# Reading a nanobody's interface with a Dermacoccus toxin

The starting design is a 121-residue nanobody (VHH) with no confidently predicted position on its target, a toxin from Dermacoccus.

Target sequence: MDDAVTLHPSAFKHGLSAEDVTQAWMTGFARQARLEDDQPERYLRIGVDTKGRPVEVVALVFDQKRTLIIHAMPVRKATLDLLEGRKR

Starting nanobody: QVQLVESGGGSVQAGGSLRLSCAASGVTLSDYLMGWFRQAPGKQREFVAAITSDDGITYYADSVKGRFTITRDNAKNTMYLQMDSLKPEDTAVYYCNAMELDDPTRIRDYWGQGTQVTVSS

Folding the sequences together gives this model.
């Protein structure tokens, strides 16, 4: 029932606060993609921060349903392209 | 050049213990998410354990939780997996892994060559 979300220090290297990163992760649920066939599962989401700005977020999800956010920054075009699958 | 070298594998009877080591060169372990994976013959590689860079927060697959302990020694640039209460189903080649955290959308994992662990019943 209670799934823990932890933020790794690497999630802060682009200046977003813990609140901004967490909100972008939670609001990006409908706009996500699984990256590679890695285990633990690795997800990219595009959500919005507390000011409505679009943010890309990457997290690892472990078997225990624990989520570790490892990357967050203002969304990049290359990340949009990756998520939308337009590039071949 | 990044190199990961596993050691400590071997044969042991069920209920026994082994300690695996992963020595890193060419990188500082604290810049990476470090982990152990294993692969039994004819099966997909599976996650075993991971440890975060600075705070040492650990993650375990359910199948090993309570029996395996991941640690690291930053001074030696080495990661360890203590394996207790071993079972025959733990038999596999064990790989250490270092995951790039700087830009994970450009995935650049490093893998060791593996070390064999055999647990006889």
């Amino acid at each position: 029932m209670d799934d823990a979300v932890t933020l790794h220090p690497s999630a802060f290297k682009h200046g977003l606060s813990a609140e901004d990163v967490t909100q972008a992760w939670m609001t990006g649920f409908a706009r996500q993609a699984r990256l590679e066939d890695d285990q633990p599962e690795r997800y990219l989401r595009i959500g919005v921060d507390t000011k409505g700005r679009p943010v890309e977020v990457v997290a690892l999800v472990f078997d225990q349903k624990r989520t570790l956010i490892i990357h967050a920054m203002p969304v990049r075009k290359a990340t949009l392209d990756l998520l939308e699958g337009r590039k071949r | 050049q990044v190199q990961l070298v596993e050691s400590g594998g071997g044969s042991v009877q069920a209920g026994g213990s082994l300690r695996l080591s992963c020595a890193a060169s060419g990188v500082t372990l604290s810049d990476y998410l470090m982990g152990w994976f294993r692969q039994a013959p004819g099966k997909q590689r599976e996650f075993v354990a991971a440890i975060t860079s600075d705070d040492g927060i650990t993650y375990y697959a359910d199948s090993v939780k309570g029996r395996f302990t991941i640690t690291r020694d930053n001074a030696k640039n080495t990661m360890y997996l203590q394996m207790d209460s071993l079972k025959p189903e733990d038999t596999a080649v064990y790989y250490c892994n270092a995951m790039e955290l700087d830009d994970p959308t450009r995935i650049r994992d490093y893998w060791g060559q593996g070390t064999q662990v055999t647990v006889s019943s």

Every structure and binding effect here is a computed estimate, and none has been measured. Residues are numbered sequentially along each chain, rather than by an antibody scheme. Each round makes replacements in the parent, the best nanobody so far, whose binding loops are CDR1, CDR2 and CDR3.

## Round 1

Q: Leu101 and Pro104 lie in CDR3, with no reliable contacts. Is predicted binding better after p.Leu101Asp and p.Pro104Lys, or not?

A: Not. It's worse, and the nanobody still has no settled position. Trading two nonpolar side chains for charges may make the loop harder to bury.

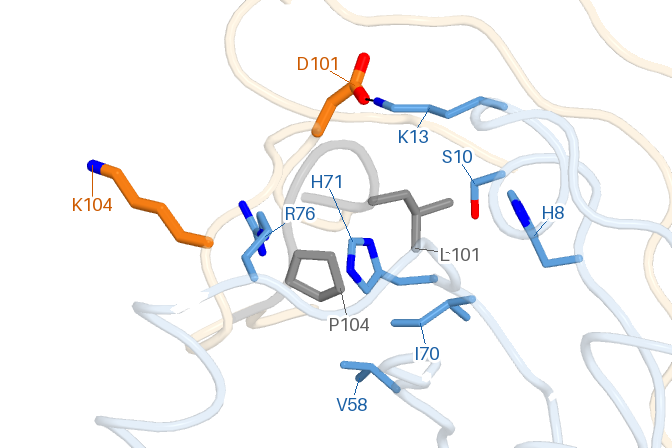
Replacements p.Leu101Asp and p.Pro104Lys near target His8, Ile70 and His71, with old side chains gray, new ones orange and target residues blue. Only one of the repeated predictions is pictured each time, with dashes for its possible hydrogen bonds; the discussion ignores those that don't recur across predictions.

## Round 2

Q: Met99, also in CDR3, has no established partner. Could p.Met99Phe give the nanobody a tighter hold?

A: No, a looser hold is predicted. A rigid ring replaces a flexible chain, but with the placement still uncertain, no contact explains the loss.

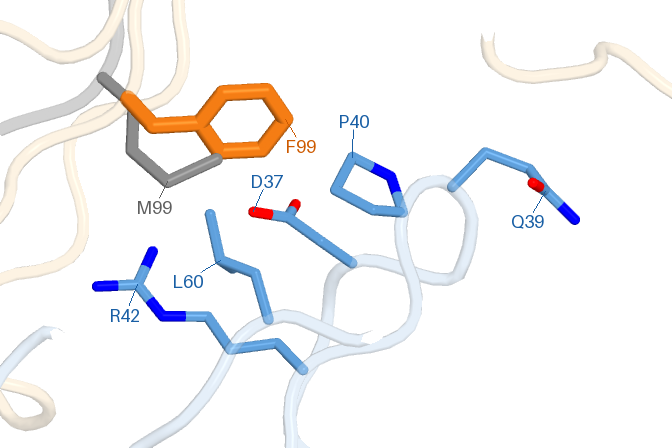
Replacement p.Met99Phe near target Gln39, Pro40 and Arg42.

## Round 3

Q: Asp54 in CDR2 has no dependable contacts either. Is the p.Asp54Leu variant better, worse or the same as the parent?

A: About the same in predicted binding. Exchanging this charge for a hydrophobic group leaves the docking unresolved.

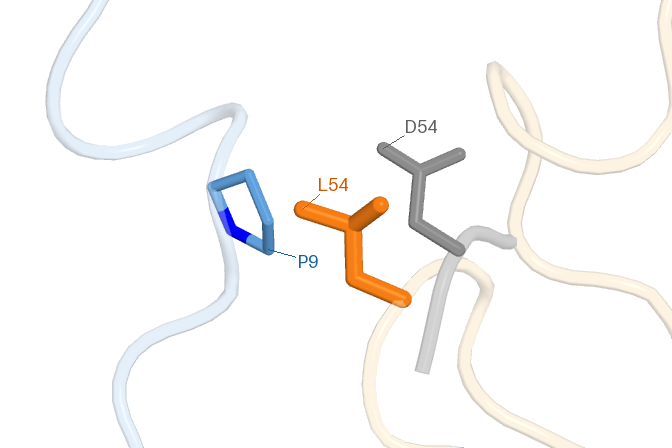
Replacement p.Asp54Leu near target Pro9.

## Round 4

Q: Neither Thr105 nor Asp109 in CDR3 can be placed against the target. Is the variant with p.Thr105Pro and p.Asp109Asn predicted to be the better binder?

A: No, predicted worse, again without a reliable placement. Proline restricts the backbone and asparagine removes a charge, but their effects cannot be separated.

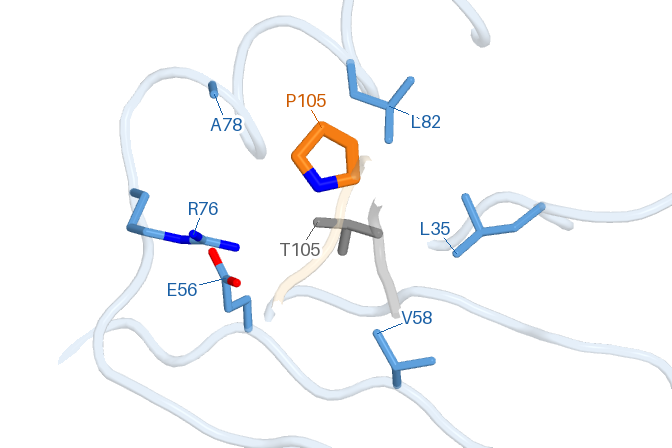
Replacement p.Thr105Pro near target Leu35, Val58 and Leu82.

## Round 5

Q: Suppose CDR3 carries p.Asp103Glu and p.Ile107Tyr, at two positions without known partners. Does the nanobody become a poorer binder?

A: Yes, a poorer one in the prediction. Both side chains grow, yet no trustworthy interface appears to explain the result.

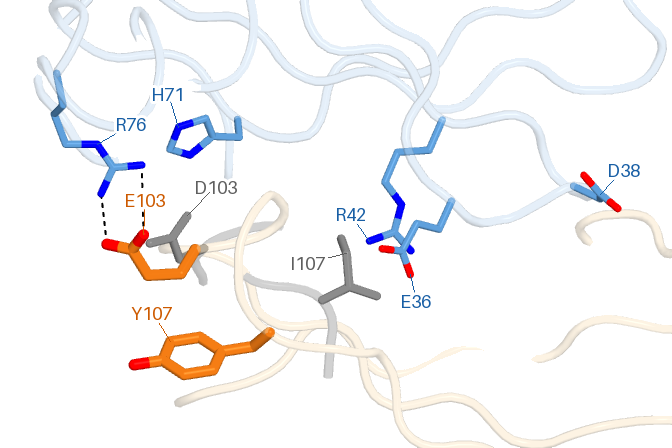
Replacements p.Ile107Tyr and p.Asp103Glu near target Glu36, Arg42 and His71.

## Round 6

Q: Met99 and Leu101 in CDR3 still lack defined contacts. Is predicted binding better after p.Met99Lys and p.Leu101Phe, or not?

A: Better, yes, by a wide margin, and this variant becomes the parent. The nanobody now docks confidently. Phe101 packs against target His8, Ser10, Leu60 and Ile70, while Lys99 only grazes target Gln39 and Pro40. A broad ring resting on hydrophobic strand residues is a plausible anchor, although the credit belongs to the pair.

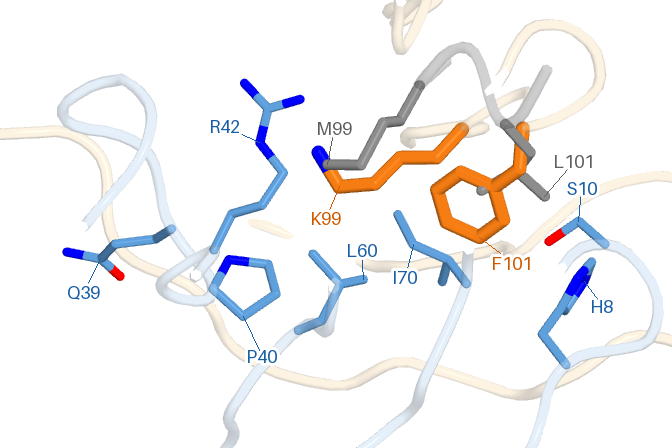
Replacements p.Leu101Phe and p.Met99Lys near target His8, Gln39, Leu60 and Ile70.

## Round 7

Q: In CDR3, Glu100 has no steady partner, while Phe101 rests on target His8, Ser10, Leu60 and Ile70. Could p.Glu100Asp with p.Phe101Leu give a tighter hold?

A: No, a far looser hold is predicted, and the defined placement disappears even though Lys99 remains. This fits the idea that leucine cannot stand in for the ring, but shortening residue 100 may contribute too.

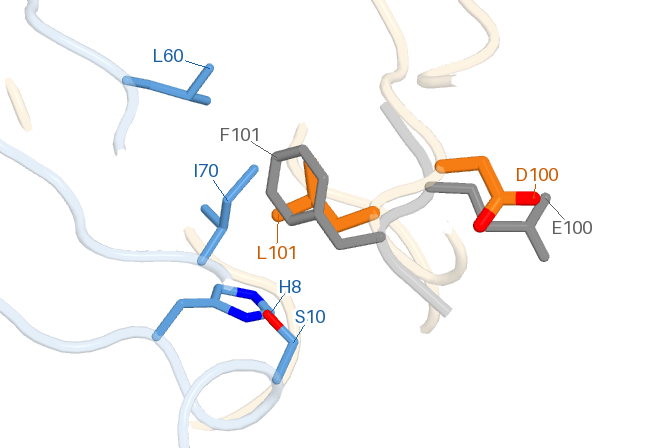
Replacements p.Phe101Leu and p.Glu100Asp near target His8, Ser10, Leu60 and Ile70.

## Round 8

Q: Tyr59 in CDR2 lies against target Phe62 and Arg66, and Ile107 in CDR3 against target Arg42 and Ile70. Is the variant with p.Tyr59Leu and p.Ile107Tyr better, worse or the same?

A: Worse, as modelled, and the nanobody shifts. Leu59 meets target Pro40, Phe62 and Asp63, while Tyr107 hydrogen-bonds to target Glu36 and packs on Arg42. Other contacts form, but nanobody Leu33 leaves target Leu68 and nanobody Phe47 leaves target Phe62. The new contacts apparently fail to repay the lost hydrophobic packing.

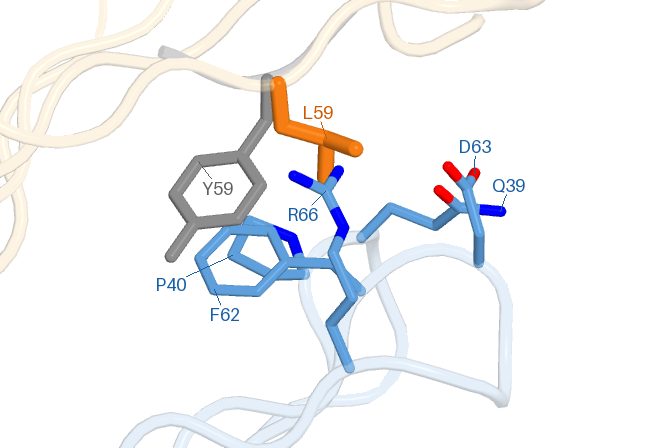
Replacement p.Tyr59Leu near target Pro40, Phe62 and Arg66, with the old binder laid onto the new pose.

## Round 9

Q: Asp103 in CDR3 makes no lasting contact with the target. Is the p.Asp103Trp variant predicted to be the better binder?

A: No, predicted far worse, with no reliable docking. Since the aspartate has no partner to lose, its role may be in shaping the loop or facing water, where a bulky ring would be ill suited.

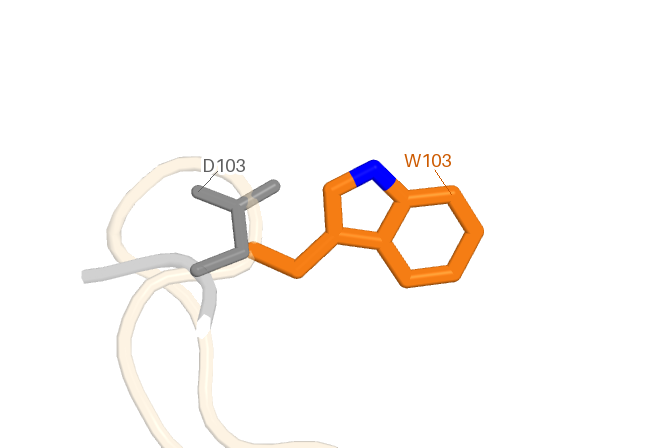
Replacement p.Asp103Trp, with no target residue close enough to draw.

## Round 10

Q: Asp54 in CDR2 just brushes target Pro9, and Asp109 in CDR3 has no steady partner. Suppose p.Asp54Gly and p.Asp109Asn are present. Does the nanobody become a poorer binder?

A: No, a better one by prediction, and both replacements pass into the parent. Neither new residue touches the target steadily, but nanobody Pro104 gains a backbone hydrogen bond to target Arg42 and packs on Val58. The benefit seems indirect, perhaps from altered loop shape or less negative charge, and cannot be assigned to either replacement.

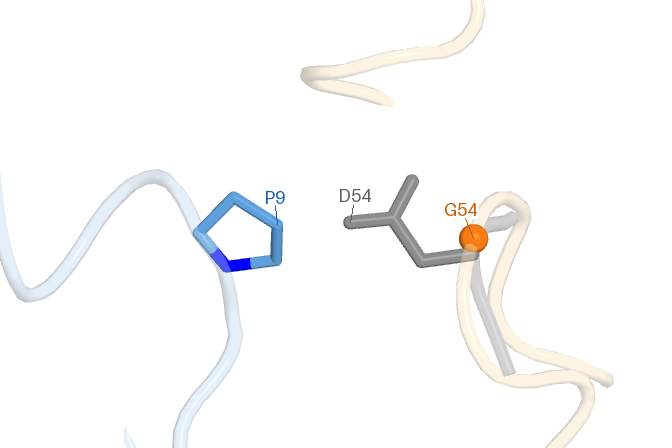
Replacement p.Asp54Gly near target Pro9.

## Round 11

Q: Thr58 in CDR2 makes a backbone hydrogen bond to target Arg66. Pro104 in CDR3 makes one to target Arg42 and packs on Val58 and His71. Is predicted binding better after p.Thr58Trp and p.Pro104Thr, or not?

A: Not. It's far worse. Trp58 has no stable contact, and Thr104 only skims target His71 and Arg76. Some packing appears elsewhere, but framework Phe47 and Asp62 lose their backbone bonds to target Gln39 and Asp63. Added bulk at 58, lost rigidity at 104, or both may disturb the backbone alignment.

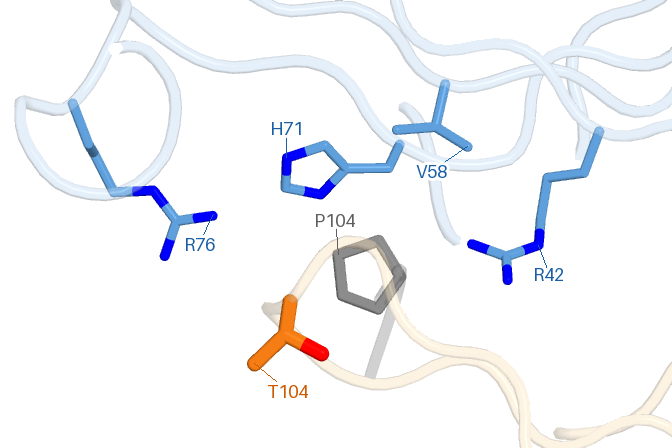
Replacement p.Pro104Thr near target Arg42, Val58, His71 and Arg76.

## Round 12

Q: Asp31 in CDR1 lightly touches target His8, and Tyr59 in CDR2 covers target Phe62, Arg66 and Leu68. Could p.Asp31Ala with p.Tyr59Ile give a tighter hold?

A: No, the predicted hold is much looser, and the placement becomes uncertain. As in round 8, an aliphatic residue at 59 accompanies a loss. That suggests a flat ring suits this surface, though neither round changes Tyr59 alone.

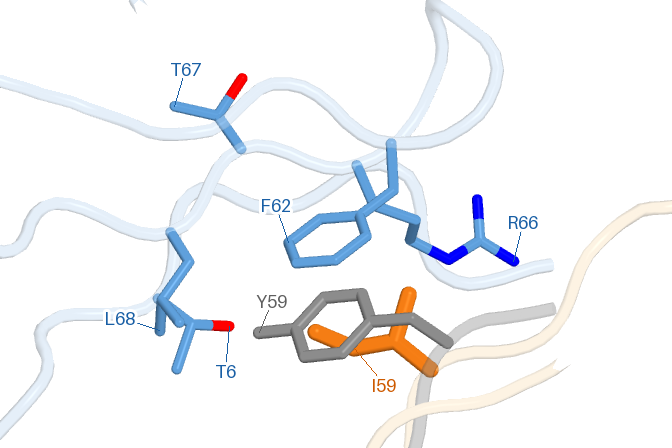
Replacement p.Tyr59Ile near target Phe62, Arg66 and Leu68.

## Round 13

Q: Leu33 in CDR1 packs against Leu68 on a target strand. Is the p.Leu33Pro variant better, worse or the same?

A: Far worse in predicted binding, with no dependable position on the target. Proline has less reach and lacks a backbone NH, so it may both forfeit the leucine contact and distort the nanobody locally.

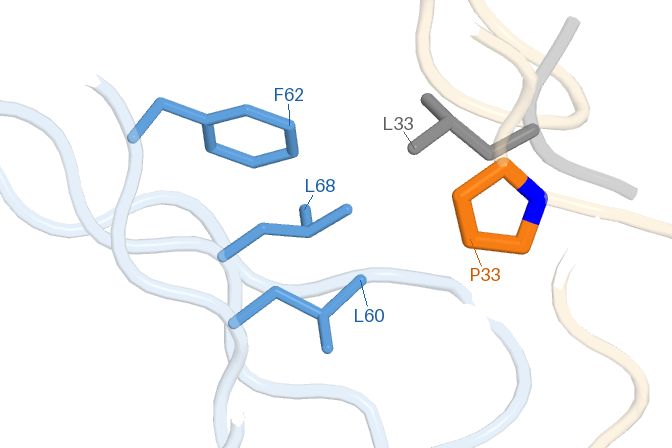
Replacement p.Leu33Pro near target Leu60, Phe62 and Leu68.

## Round 14

Q: The parent's Leu33 still rests on target Leu68. Is the p.Leu33Gln variant predicted to be the better binder?

A: No, predicted far worse. The nanobody moves, and Gln33 hydrogen-bonds to target Arg42 and packs on Leu60. Despite gains elsewhere, nanobody Phe47, Thr58 and Tyr60 lose backbone bonds to target Gln39, Arg66 and Gln64, respectively. Together with round 13, this suggests that position 33 needs a hydrophobic side chain long enough to reach target Leu68.

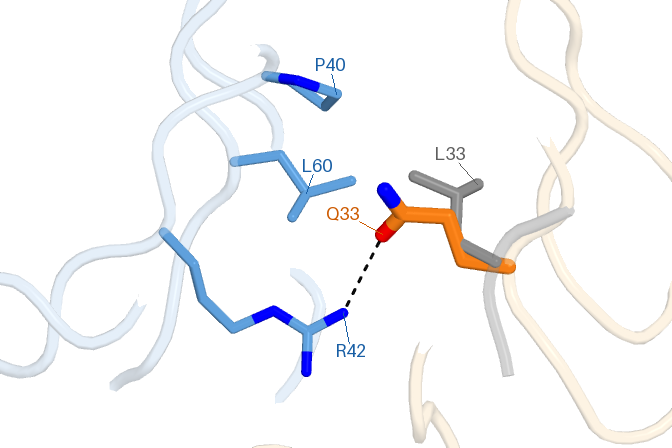
Replacement p.Leu33Gln near target Pro40, Arg42 and Leu60, with the old binder laid onto the new pose.

## Round 15

Q: Thr105 in CDR3 forms a backbone hydrogen bond to target Arg42. Suppose p.Thr105Phe is present. Does the nanobody become a poorer binder?

A: No, a better one is predicted, and it becomes the parent. Phe105 gives up that bond but nestles among target Leu35, Leu44, Val58, His71, Thr79 and Leu82, while nanobody Pro104 adds packing on target Ile70. The ring probably fills a largely hydrophobic pocket between strands and a helix, which threonine is too small to occupy.

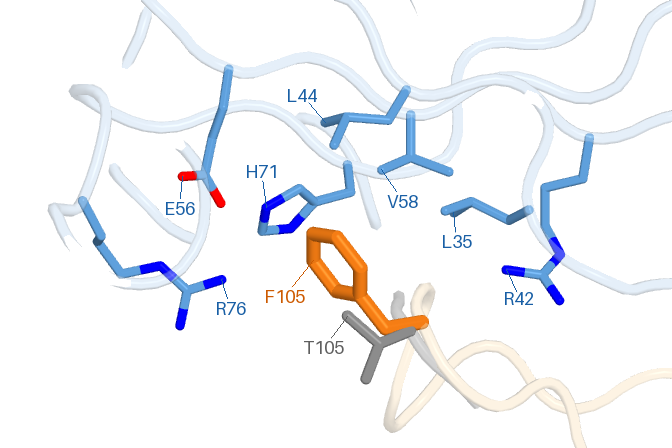
Replacement p.Thr105Phe near target Leu35, Leu44, Val58 and His71.

## Round 16

Q: Ser53 in CDR2 has no steady partner, and Asp102 in CDR3 hydrogen-bonds through its backbone to target Lys13. Is predicted binding better after p.Ser53Gly and p.Asp102Gly, or not?

A: Not better; essentially unchanged, so the parent stays. Gly53 makes no lasting contact, and Gly102 keeps the bond, which needs no side chain.

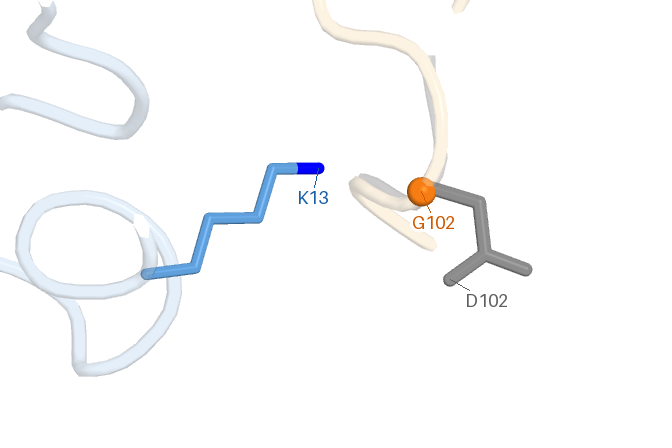
Replacement p.Asp102Gly near target Lys13.

## Round 17

Q: Could p.Asp102Gly alone, at the residue whose backbone bonds to target Lys13, give a tighter hold?

A: No, the predicted hold stays similar. This time Gly102 makes only glancing contact with target Lys13, so neither the acidic side chain nor the bond seems essential.

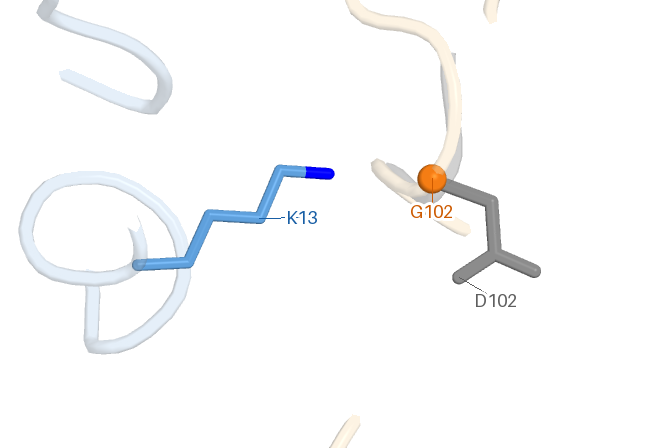
Replacement p.Asp102Gly near target Lys13.

## Round 18

Q: Ser53 in CDR2 remains without a consistent target contact. Is the variant with only p.Ser53Gly better, worse or the same?

A: About the same, as computed. Gly53 also finds no partner, and the serine hydroxyl appears to contribute little.

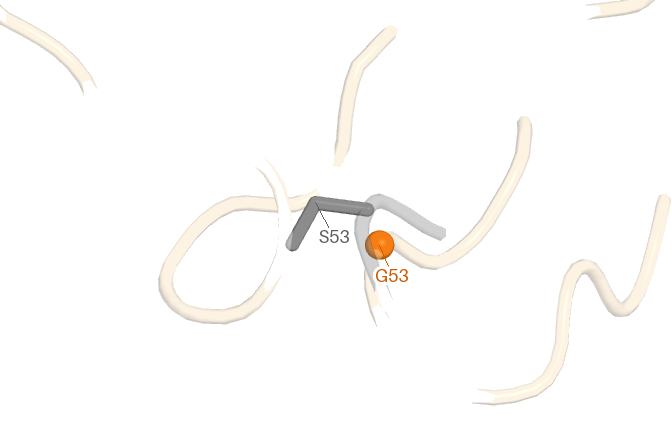
Replacement p.Ser53Gly, with no target residue close enough to draw.

## What this target wants

The best design comes from round 15 and carries p.Asp54Gly, p.Met99Lys, p.Leu101Phe, p.Thr105Phe and p.Asp109Asn. It docks confidently and is predicted to bind far better than the start.

Final nanobody: QVQLVESGGGSVQAGGSLRLSCAASGVTLSDYLMGWFRQAPGKQREFVAAITSGDGITYYADSVKGRFTITRDNAKNTMYLQMDSLKPEDTAVYYCNAKEFDDPFRIRNYWGQGTQVTVSS

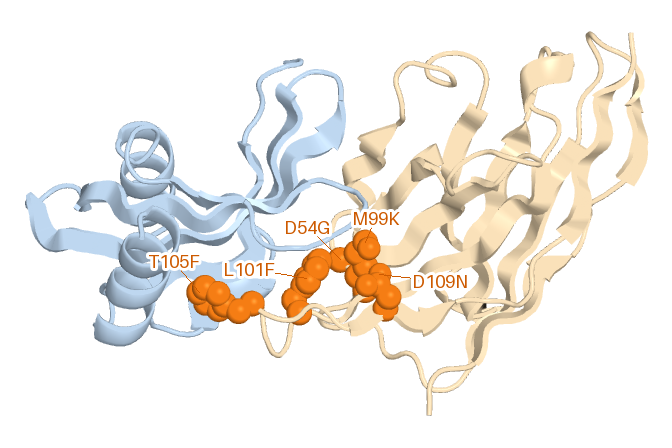
The whole final complex, with the target pale blue, the binder pale orange and the side chains that differ from the start as orange spheres.

The predictions favor two aromatic anchors in CDR3: Phe101 against target His8, Leu60 and Ile70, and Phe105 in the pocket around target Leu35, Leu44, Val58 and Leu82. Only Phe105's benefit is shown by a single replacement. Between them, compact Pro104 packs on target Val58, Ile70 and His71 and bonds through its backbone to Arg42. Nanobody Ile107 also rests on that arginine, while Lys99 hydrogen-bonds to the backbone of target Gln39.

On the neighboring surface, the predictions favor hydrophobic Leu33 against target Leu68 and aromatic Tyr59 against target Phe62 and Arg66. Framework Phe37 and Phe47 pack on target Gln39. Backbone bonds from nanobody Phe47, Thr58, Tyr60 and Asp62 to target Gln39, Arg66, Gln64 and Asp63 appear to keep the chains aligned.

Positions 53 and 102 tolerate glycine, and the loss of charge at 54 and 109 is favored as a pair. The predictions argue against proline or glutamine at 33 and tryptophan at 103, and, less directly, against giving up the rings at 59, 101 and 104. They favor bulk where a hydrophobic pocket can receive it, and disfavor new hydrogen bonds that come at the cost of the existing fit.